# A minibinder for a PaaI family thioesterase

We start with a 67-residue minibinder that lays its first helix across the sheet of its target, a PaaI family thioesterase from Ignisphaera, and pairs its first strand with that sheet's edge. All structures and effects here are a model's predictions, plausible but never measured.

The target: MSFTLSTLPPSLTEVFKIRGVKINESRSCTTLTIEFSPEMLDDYGYIHGSIISTLNIIGAESAARFNIRDGEVLIVVNANLNFIKQPEVFDDLEVESCIVTRTDRLILVSTVIRCGESDIGRGSVLFVIEKIE

The starting design: NELKKEILELQEQQLKQGIKEAEEYDAGIFPWIDYDPDKGITVLILNIEQAKELLAEVQEKIEELSQ

Here is the predicted structure of the unmutated complex.
Amino acid sequence: MSFTLSTLPPSLTEVFKIRGVKINESRSCTTLTIEFSPEMLDDYGYIHGSIISTLNIIGAESAARFNIRDGEVLIVVNANLNFIKQPEVFDDLEVESCIVTRTDRLILVSTVIRCGESDIGRGSVLFVIEKIE
Amino acid sequence: NELKKEILELQEQQLKQGIKEAEEYDAGIFPWIDYDPDKGITVLILNIEQAKELLAEVQEKIEELSQ
């Protein structure tokens, strides 16, 4: 059974309430703002690395999706993520995602994940572009 | 083939930038996640030196495909 976002428990999907999307076309960037929820915290009061990892992917996809045509889909080839630190103050999360390189069949996206004023993660995602026939 | 070489070239770019950022933040762990349709998801937890070794391997593969 393949894993997709639609197979996530309802409580997990509620954690990713997108409050806003900003698009900067000249830089080929998107910024997603996600409402903070205490459910994002582990037992020690830290934001789960899985939350940061997921924001890396969905943020990168949001940027790449504005740069593909109808009938094209994005498949993740690989991802990289540096966990920088935990935030000093919990606030809404942002993922800013910018296309670094585009070829005919590939898109490389870089991400910065922030909580309030703190950078909490930086990553990149490589997508291959496939056509739906 | 051509797509495999293009993937490696972009992975080289990812590794160079990721290592640079890990050094800037004094990060001790450099996660690298590889998605393979046949093998599934591979998660590598690397230090910066191991990430540099991976970069060298990617660069070697690019050179092999260029010959």

Along the binder's helix, Leu3, Ile7 and Leu10 gather around target Leu106, while Glu21 and Tyr25 meet target Arg122. The binder's strand hydrogen-bonds to the target backbone at Val77 and Ala79. Each mutant is made from the best design so far, which we call the parent.

1. Take Gln14Met + Ile29Phe + Pro31Glu + Asp34Asn. In the helix, Gln14 hydrogen-bonds to target Asn78 and Ser124. In the strand, Pro31 rests on target Phe83, while Ile29 and Asp34 make only glancing contact. In this binder, the mutations greatly boost predicted binding, and the mutant becomes the parent. Met14 spreads over a target patch including Leu108, Val125 and Leu126. Glu31 bonds to target Ser53 and the backbone of target Leu81. Better nonpolar packing and the backbone NH that proline lacks may both help, though we cannot divide the credit.

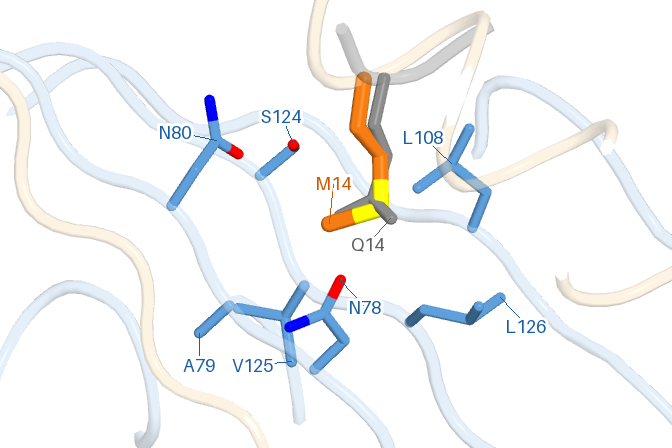
Gln14Met, with the old side chain gray, the new one orange, and target residues including Asn78, Leu108, Ser124 and Leu126 blue. Here and below, any dashes link polar atoms that lie close in one sampled model; the discussion ignores those that don't recur across predictions.

2. Next is Leu3Arg + Tyr25Asn + Phe29Tyr + Ile33Phe. Leu3 lies against target Arg105 and Leu106, Tyr25 against target Ile84 and Arg122, and Ile33 pairs with target Ala79. There is reason to expect that this set makes binding much weaker. Arg3 finds a salt bridge to target Glu130 but sits near the like charge of target Arg105. Asn25 no longer reaches target Arg122, and binder Glu21 loses its salt bridge there. Either end of the helix could be responsible.

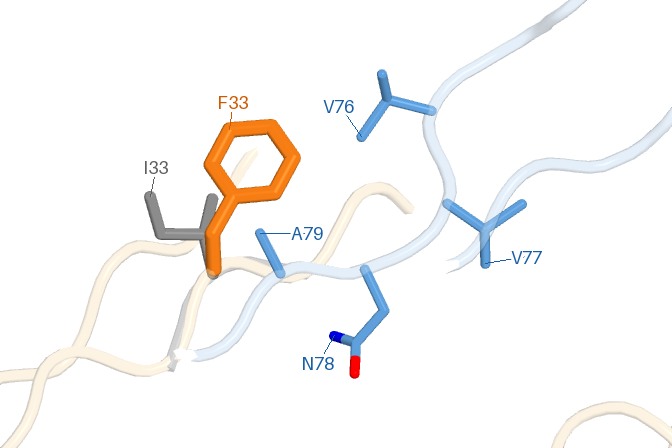
Ile33Phe beside target Val76, Val77, Asn78 and Ala79.

3. Consider Leu10Arg + Glu21Pro + Glu31Asp + Ile33Met. Leu10 covers target Thr101, Leu106 and Leu126, Glu21 pairs with target Arg122, and the other two line the sheet edge. The modelled complex binds far less tightly than the parent's. No reliable placement emerges, so we have only chemistry to go on: a charge on a nonpolar patch and a proline within a helix are both suspects.

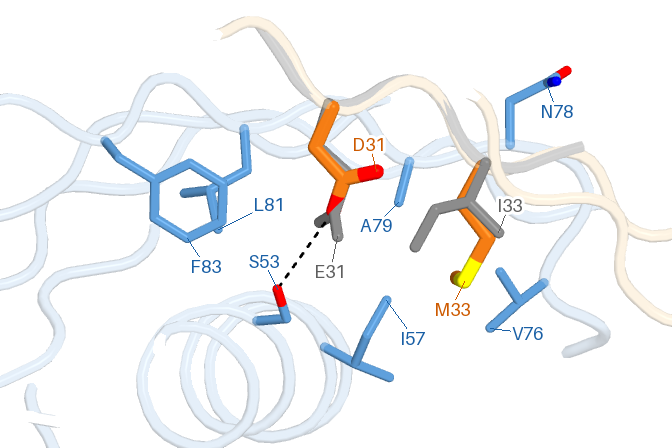
Glu31Asp + Ile33Met, with target Ser53, Ile57, Ala79, Leu81 and Phe83.

4. Now Met14Tyr + Ala27Ile. Met14 occupies the patch around target Leu108 and Leu126, and Ala27, in a loop, touches target Asn82. Note on this pair: predicted binding goes down sharply. Ile27 gains neighbours, but Tyr14 gives up target Asn78, Val125 and Leu126, and the polar bonds to target Arg122 disappear. Perhaps a rigid ring cannot settle where flexible methionine does, and shifts the helix.

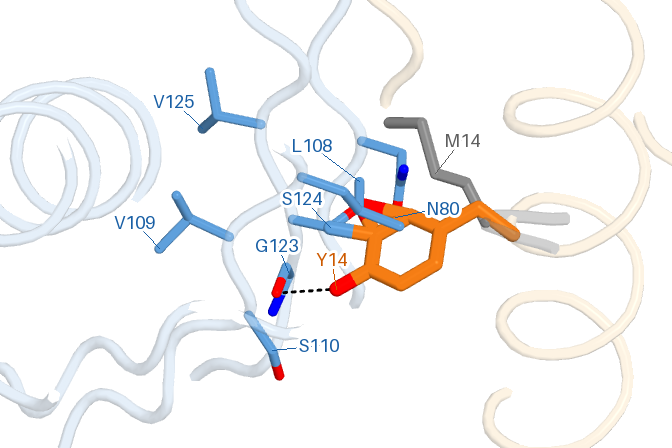
Met14Tyr among target Asn80, Leu108, Ser124 and Val125.

5. We turn to Leu10Asp + Glu31Pro + Ile33Tyr + Asn34Arg. Leu10 sits on the target's leucines, Glu31 and Ile33 bond to its backbone, and Asn34 only grazes it. This variant's predicted affinity sinks far below the parent's. Its position on the target is unresolved. Aspartate probably suits the leucines poorly, and proline cannot donate a backbone hydrogen bond, although the starting design docks even with Pro31.

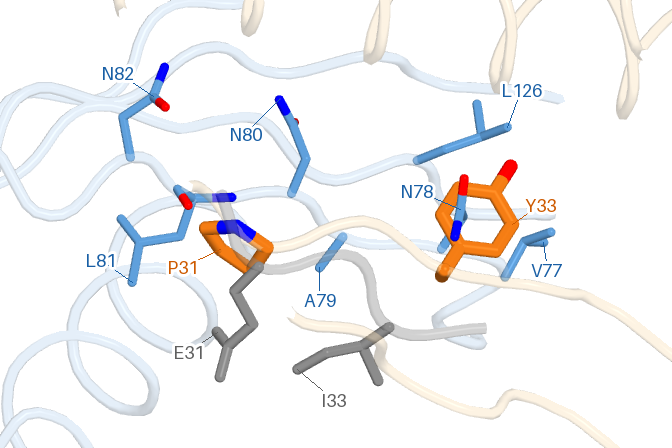
Glu31Pro + Ile33Tyr laid onto the parent's pose, along target Val77 through Asn82.

6. Lys4Arg + Ser66Glu changes a residue in each helix, neither in lasting contact with the target. In this binder, the pair does not appreciably alter predicted binding, so we keep the parent. The new side chains also stay clear of the target, which probably explains the result.

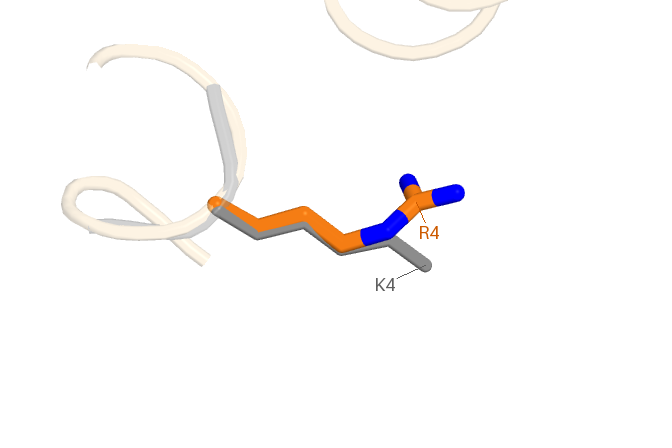
Lys4Arg, with no target residue near enough to draw.

7. Here is Leu3Phe + Gln11Ser + Gly18Ser + Ala27Ser. Leu3 touches target Arg105 and Leu106, Gln11 skims the sheet, and Gly18 and Ala27 meet target Asn82. There is reason to expect much weaker binding. Phe3 adds target Val128, and Ser18 and Ser27 bond to target Asn80 and Asn82, respectively. However, position 18 loses its backbone bond to target Asn82, and binder Phe30 leaves target Asn80. A side chain in glycine's place may crowd this spot.

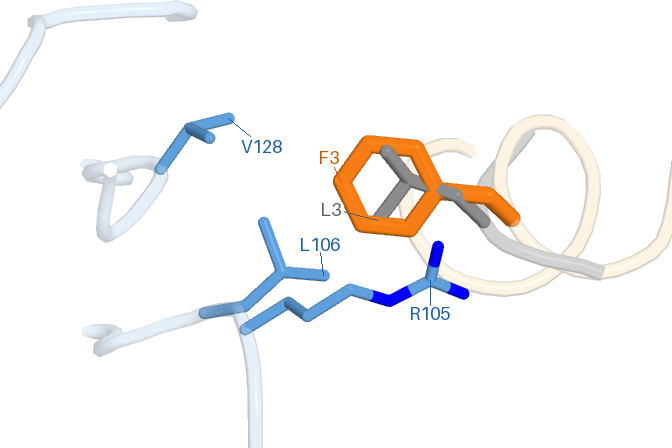
Leu3Phe with target Arg105, Leu106 and Val128.

8. In Glu2Asp + Gln11Asn + Glu21His + Glu31Ser, the first two positions are peripheral, while Glu21 bridges to target Arg122 and Glu31 contacts target Ser53, Leu81 and Phe83. The complex is predicted to bind less tightly than the parent's. Asn11 gains a hydrogen bond to target Asn78, but His21 makes no salt bridge and Ser31 keeps only its backbone pairing. Those losses plausibly outweigh the gain.

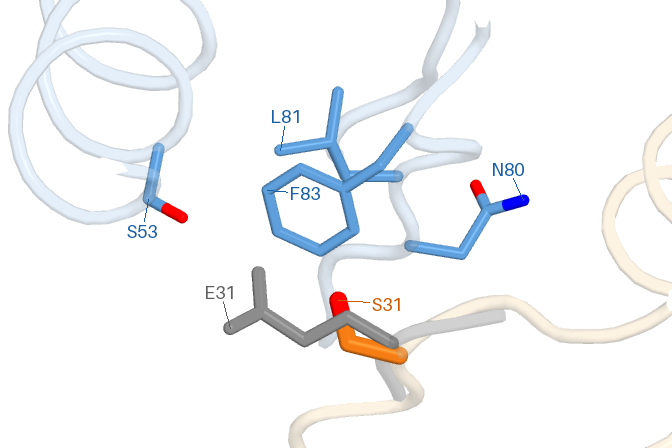
Glu31Ser near target Ser53, Asn80, Leu81 and Phe83.

9. Phe30Pro + Tyr35Arg replaces two aromatics in the strand. Phe30 lies over target Asn80 and Asn82, and Tyr35 over target Val76 and Val77. Note on these mutations: computed binding goes down steeply. We get no dependable structure of the complex. Proline may distort the strand, and arginine may cover the valines less well than a ring.

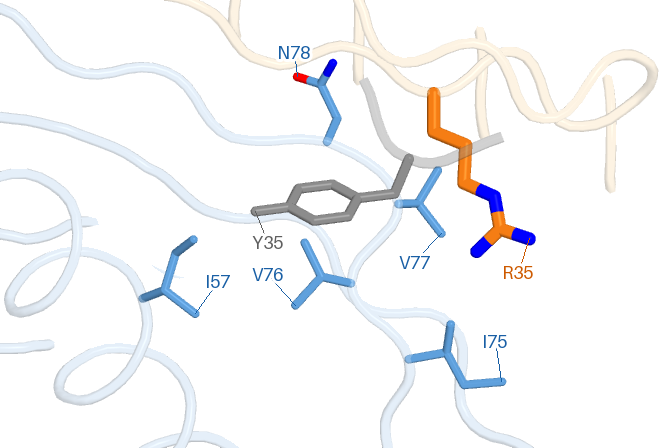
Tyr35Arg with target Ile57, Ile75, Val76 and Val77.

10. Leu3Asn + Met14Glu + Glu21Arg + Tyr25Asn runs along the helix, where Leu3 and Met14 contact the target's leucines and Glu21 and Tyr25 hold its Arg122. The variant's expected affinity sinks far below the parent's. With no settled binding position, we can only infer that it suffers from polar groups on nonpolar surface, from arginine facing arginine, or both.

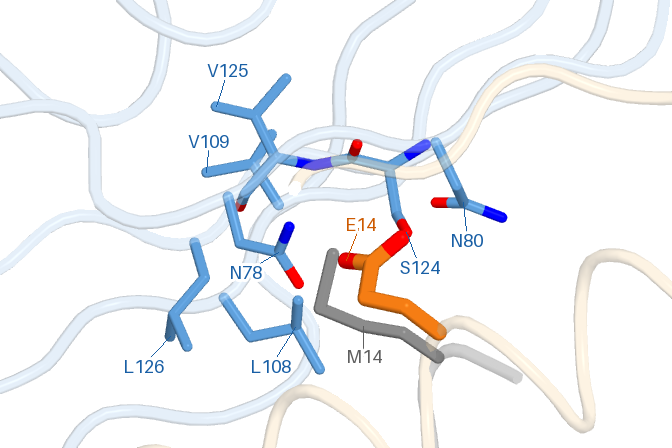
Met14Glu laid onto the parent's pose, with target Asn78, Leu108, Ser124 and Leu126.

11. Now take Leu3Thr + Leu10Val + Tyr25Lys + Ile33Gln. Both leucines touch target Leu106, Tyr25 bonds to target Arg122, and Ile33 pairs with target Ala79. In this binder, the set greatly reduces predicted binding. Gln33 preserves the pairing and Thr3 bonds to target Arg105, but neither Thr3 nor Val10 reaches target Leu106. Lys25 brings positive charge beside target Arg122, whose salt bridge breaks. Lost packing and repulsion are both likely contributors.

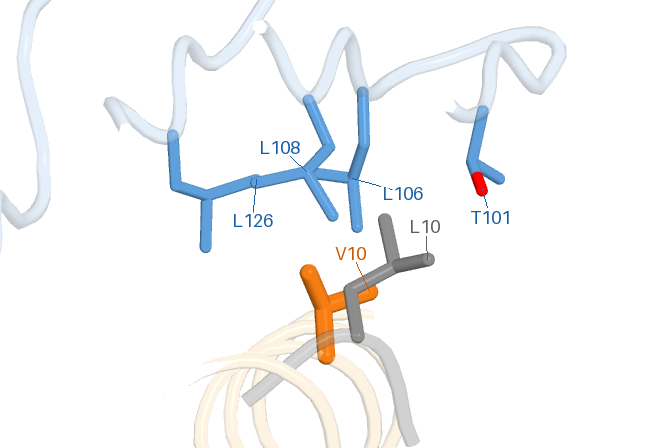
Leu10Val with target Thr101, Leu106, Leu108 and Leu126.

12. Next comes Ala22Leu + Ala27Trp + Phe29Ser + Ile33Trp. The first three lie near target Asn82, and Ile33 bonds to target Asn78 and Ala79. We have reason to expect that they make binding much weaker. Trp33 keeps those bonds, Ser29 pairs with target Phe83, and Trp27 reaches target Lys85. Yet target Arg122 loses its salt bridge and its packing with binder Tyr25, suggesting that added bulk displaces the helix.

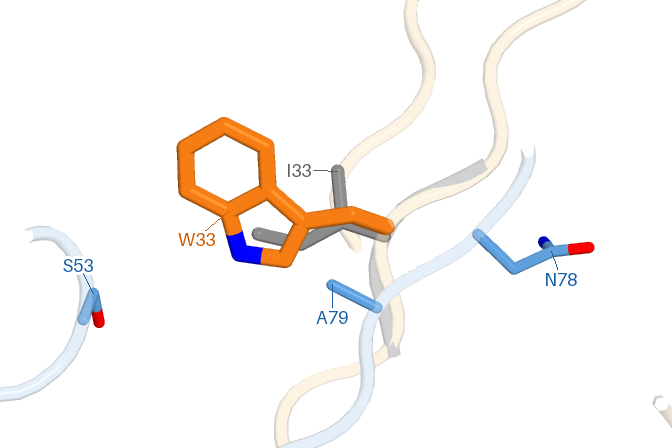
Ile33Trp beside target Ser53, Asn78 and Ala79.

13. Consider Gln11Lys + Ser66Glu. Gln11 brushes target Val77, Asn78 and Leu126, and Ser66 is off the interface. The modelled complex binds more tightly than the parent's, so this mutant is our new parent. Lys11 touches just as lightly, and Glu66 stays away. Elsewhere, binder Gly28 pairs with target Phe83, and binder Ala27 and Phe30 gain target Ile84 and Leu81, respectively. Since mutant 6 also carries Ser66Glu, Lys11 is the likelier cause, but its own contacts don't explain the gain.

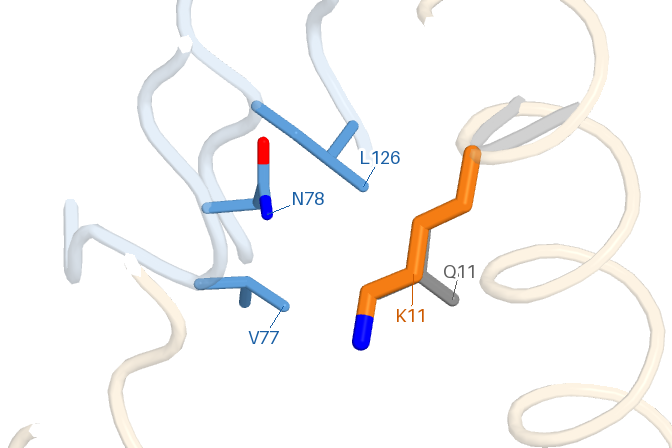
Gln11Lys near target Val77, Asn78 and Leu126.

14. In Leu10Gly + Phe30Pro, we replace the leucine on target Thr101, Leu106 and Leu126 and the ring over target Asn80, Leu81 and Asn82. Note on this combination: predicted binding goes down a long way. Both new residues make only faint contact. Lost packing is a likely cause, and glycine in a helix and proline in a strand may also unsettle the fold.

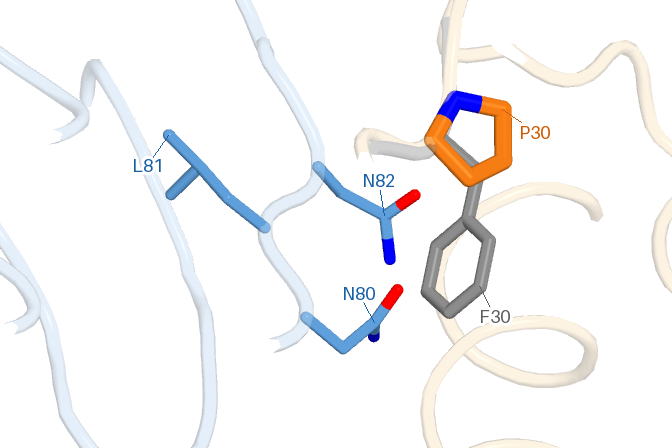
Phe30Pro with target Asn80, Leu81 and Asn82.

15. Ala27Ser + Phe30Leu + Trp32Asp + Ile33Tyr alters the loop and strand, which follow the target from Asn78 to Ile84, with Trp32 covering target Asn78 and Asn80. The variant's computed affinity falls far below the parent's. Asp32 bonds to target Asn78 and Tyr33 reaches target Val76, but neither Leu30 nor Asp32 covers target Asn80, and backbone pairing with target Phe83 is lost. The original rings may help seat the strand.

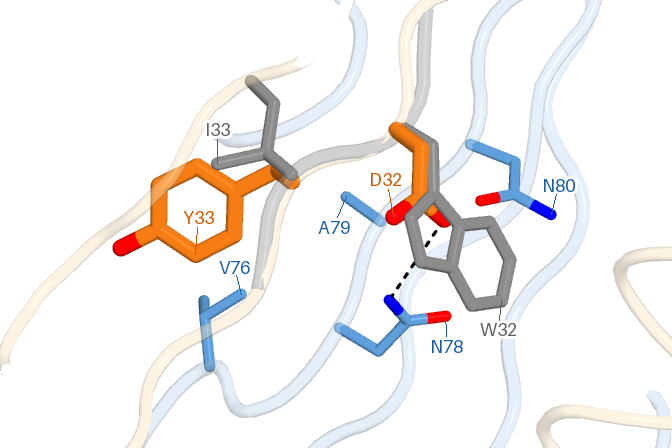
Ile33Tyr + Trp32Asp beside target Val76, Asn78, Ala79 and Asn80.

16. Here is Leu3Gln + Glu21Arg. Leu3 leans on target Arg105 and Leu106, and Glu21 forms the salt bridge with target Arg122. In this binder, the pair strongly reduces modelled binding. No trustworthy pose results. Reversing the charge opposite target Arg122 is a natural explanation, but both mutants carrying Glu21Arg also lose Leu3, so the effects remain entangled.

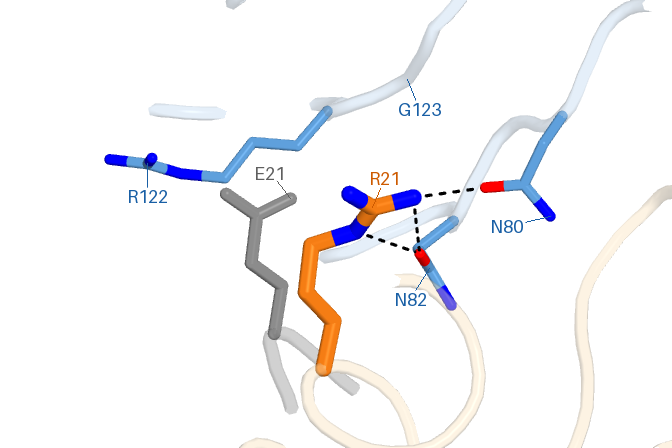
Glu21Arg with target Asn80, Asn82, Arg122 and Gly123.

17. Now Glu31Met + Ile41Val. Glu31 contacts target Ser53, Leu81 and Phe83, while Ile41, in the second strand, has no lasting target contact. There is reason to expect binding that is neither stronger nor weaker, and the parent stays. Met31 loses the bond to target Ser53 but retains the backbone pairing and the packing against target Phe83. That side-chain hydrogen bond therefore seems dispensable.

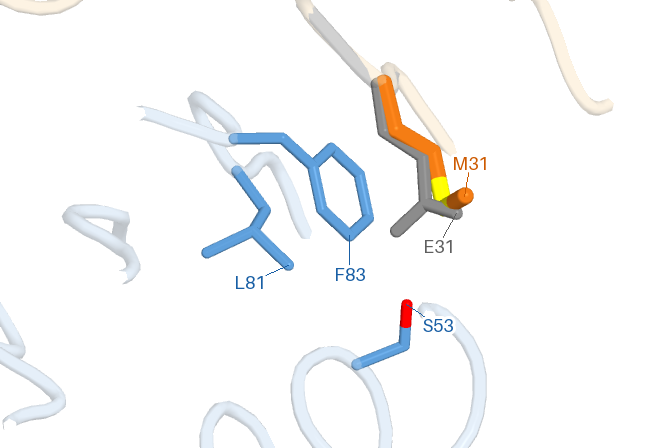
Glu31Met with target Ser53, Leu81 and Phe83.

18. Take Leu10Tyr + Tyr35Val. Leu10 sits by target Leu106 and Leu126, and Tyr35 spans target Val76 to Asn78. The complex is expected to bind less tightly than the parent's. Tyr10 adds target Thr103, while Val35 keeps its backbone pairing but loses target Asn78. Farther off, binder Ala27 and Gly28 let go of target Ile84 and Phe83. The changes in size may tilt the binder.

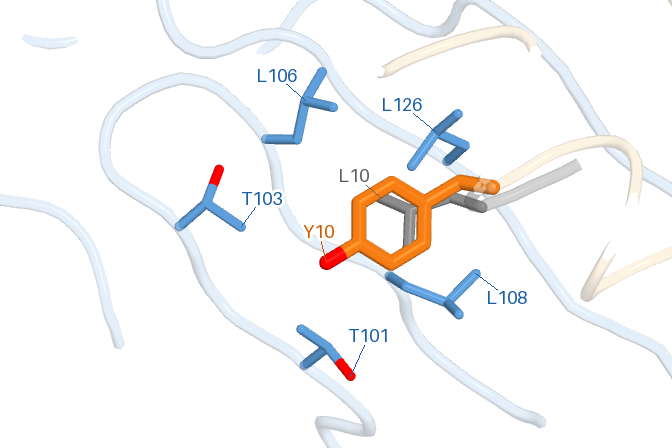
Leu10Tyr among target Thr101, Thr103, Leu106, Leu108 and Leu126.

19. Ile41Val + Ala51Met changes the second strand and second helix, at positions with no lasting target contact. This variant's predicted affinity rises above the parent's, and we carry both mutations forward. Val41 stays off the target, and Met51 only grazes target Asn82. Ile41Val also appears in the neutral mutant 17, which points toward Met51. The contacts don't explain the gain, though methionine might brace the binder's own fold.

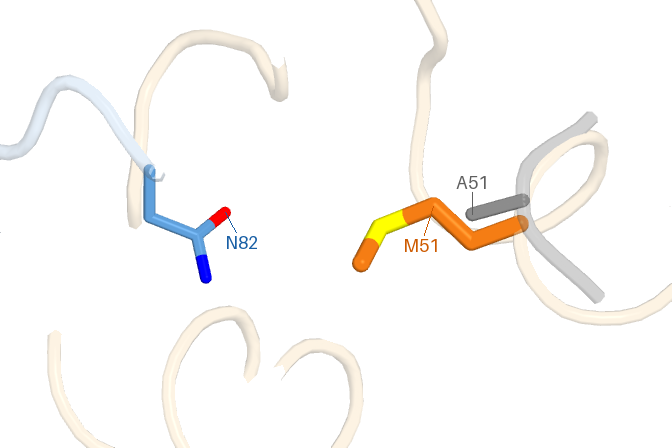
Ala51Met near target Asn82.

The best design overall is mutant 19, predicted to bind far better than the starting design. It carries Gln11Lys + Gln14Met + Ile29Phe + Pro31Glu + Asp34Asn + Ile41Val + Ala51Met + Ser66Glu.

Its sequence: NELKKEILELKEQMLKQGIKEAEEYDAGFFEWINYDPDKGVTVLILNIEQMKELLAEVQEKIEELEQ

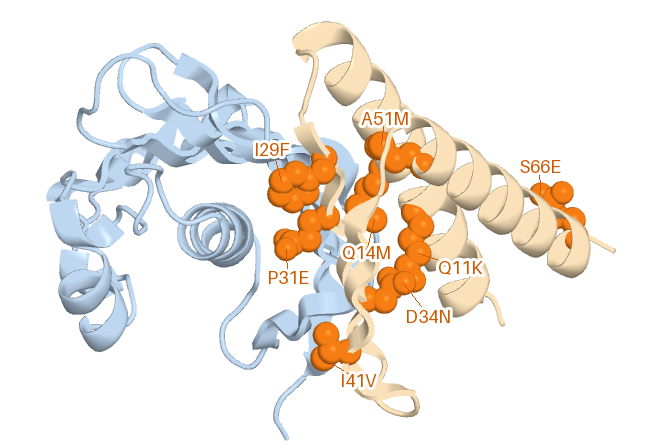
The whole final complex, with the target pale blue, the binder pale orange, and side chains that differ from the start as orange spheres.

So what does this target want? Our mutations come in groups, so each preference is an inference. The predictions favor a binder strand, from Gly28 to Tyr35, whose backbone pairs with target Val77, Ala79, Leu81 and Phe83. On that strand they favor aromatics at 30, 32 and 35, and at 31 a residue with a backbone NH and enough length to reach target Phe83, such as glutamate or methionine.

On the binder's helix, they favor leucines at 3 and 10 and a flexible, nonpolar methionine at 14, together covering target Leu106, Leu108 and Leu126. Binder Glu21 and Tyr25 supply a negative charge and a hydrogen-bonding ring for target Arg122, while binder Gly18 and Ala27 stay small beside target Asn82. At the margins, binder Lys11 and Met51 accompany gains for uncertain reasons. The predictions disfavor proline in the contacting helix or strand, charge on the leucine patch, positive residues facing target Arg122, and extra bulk that wins a local contact while loosening the rest of the interface.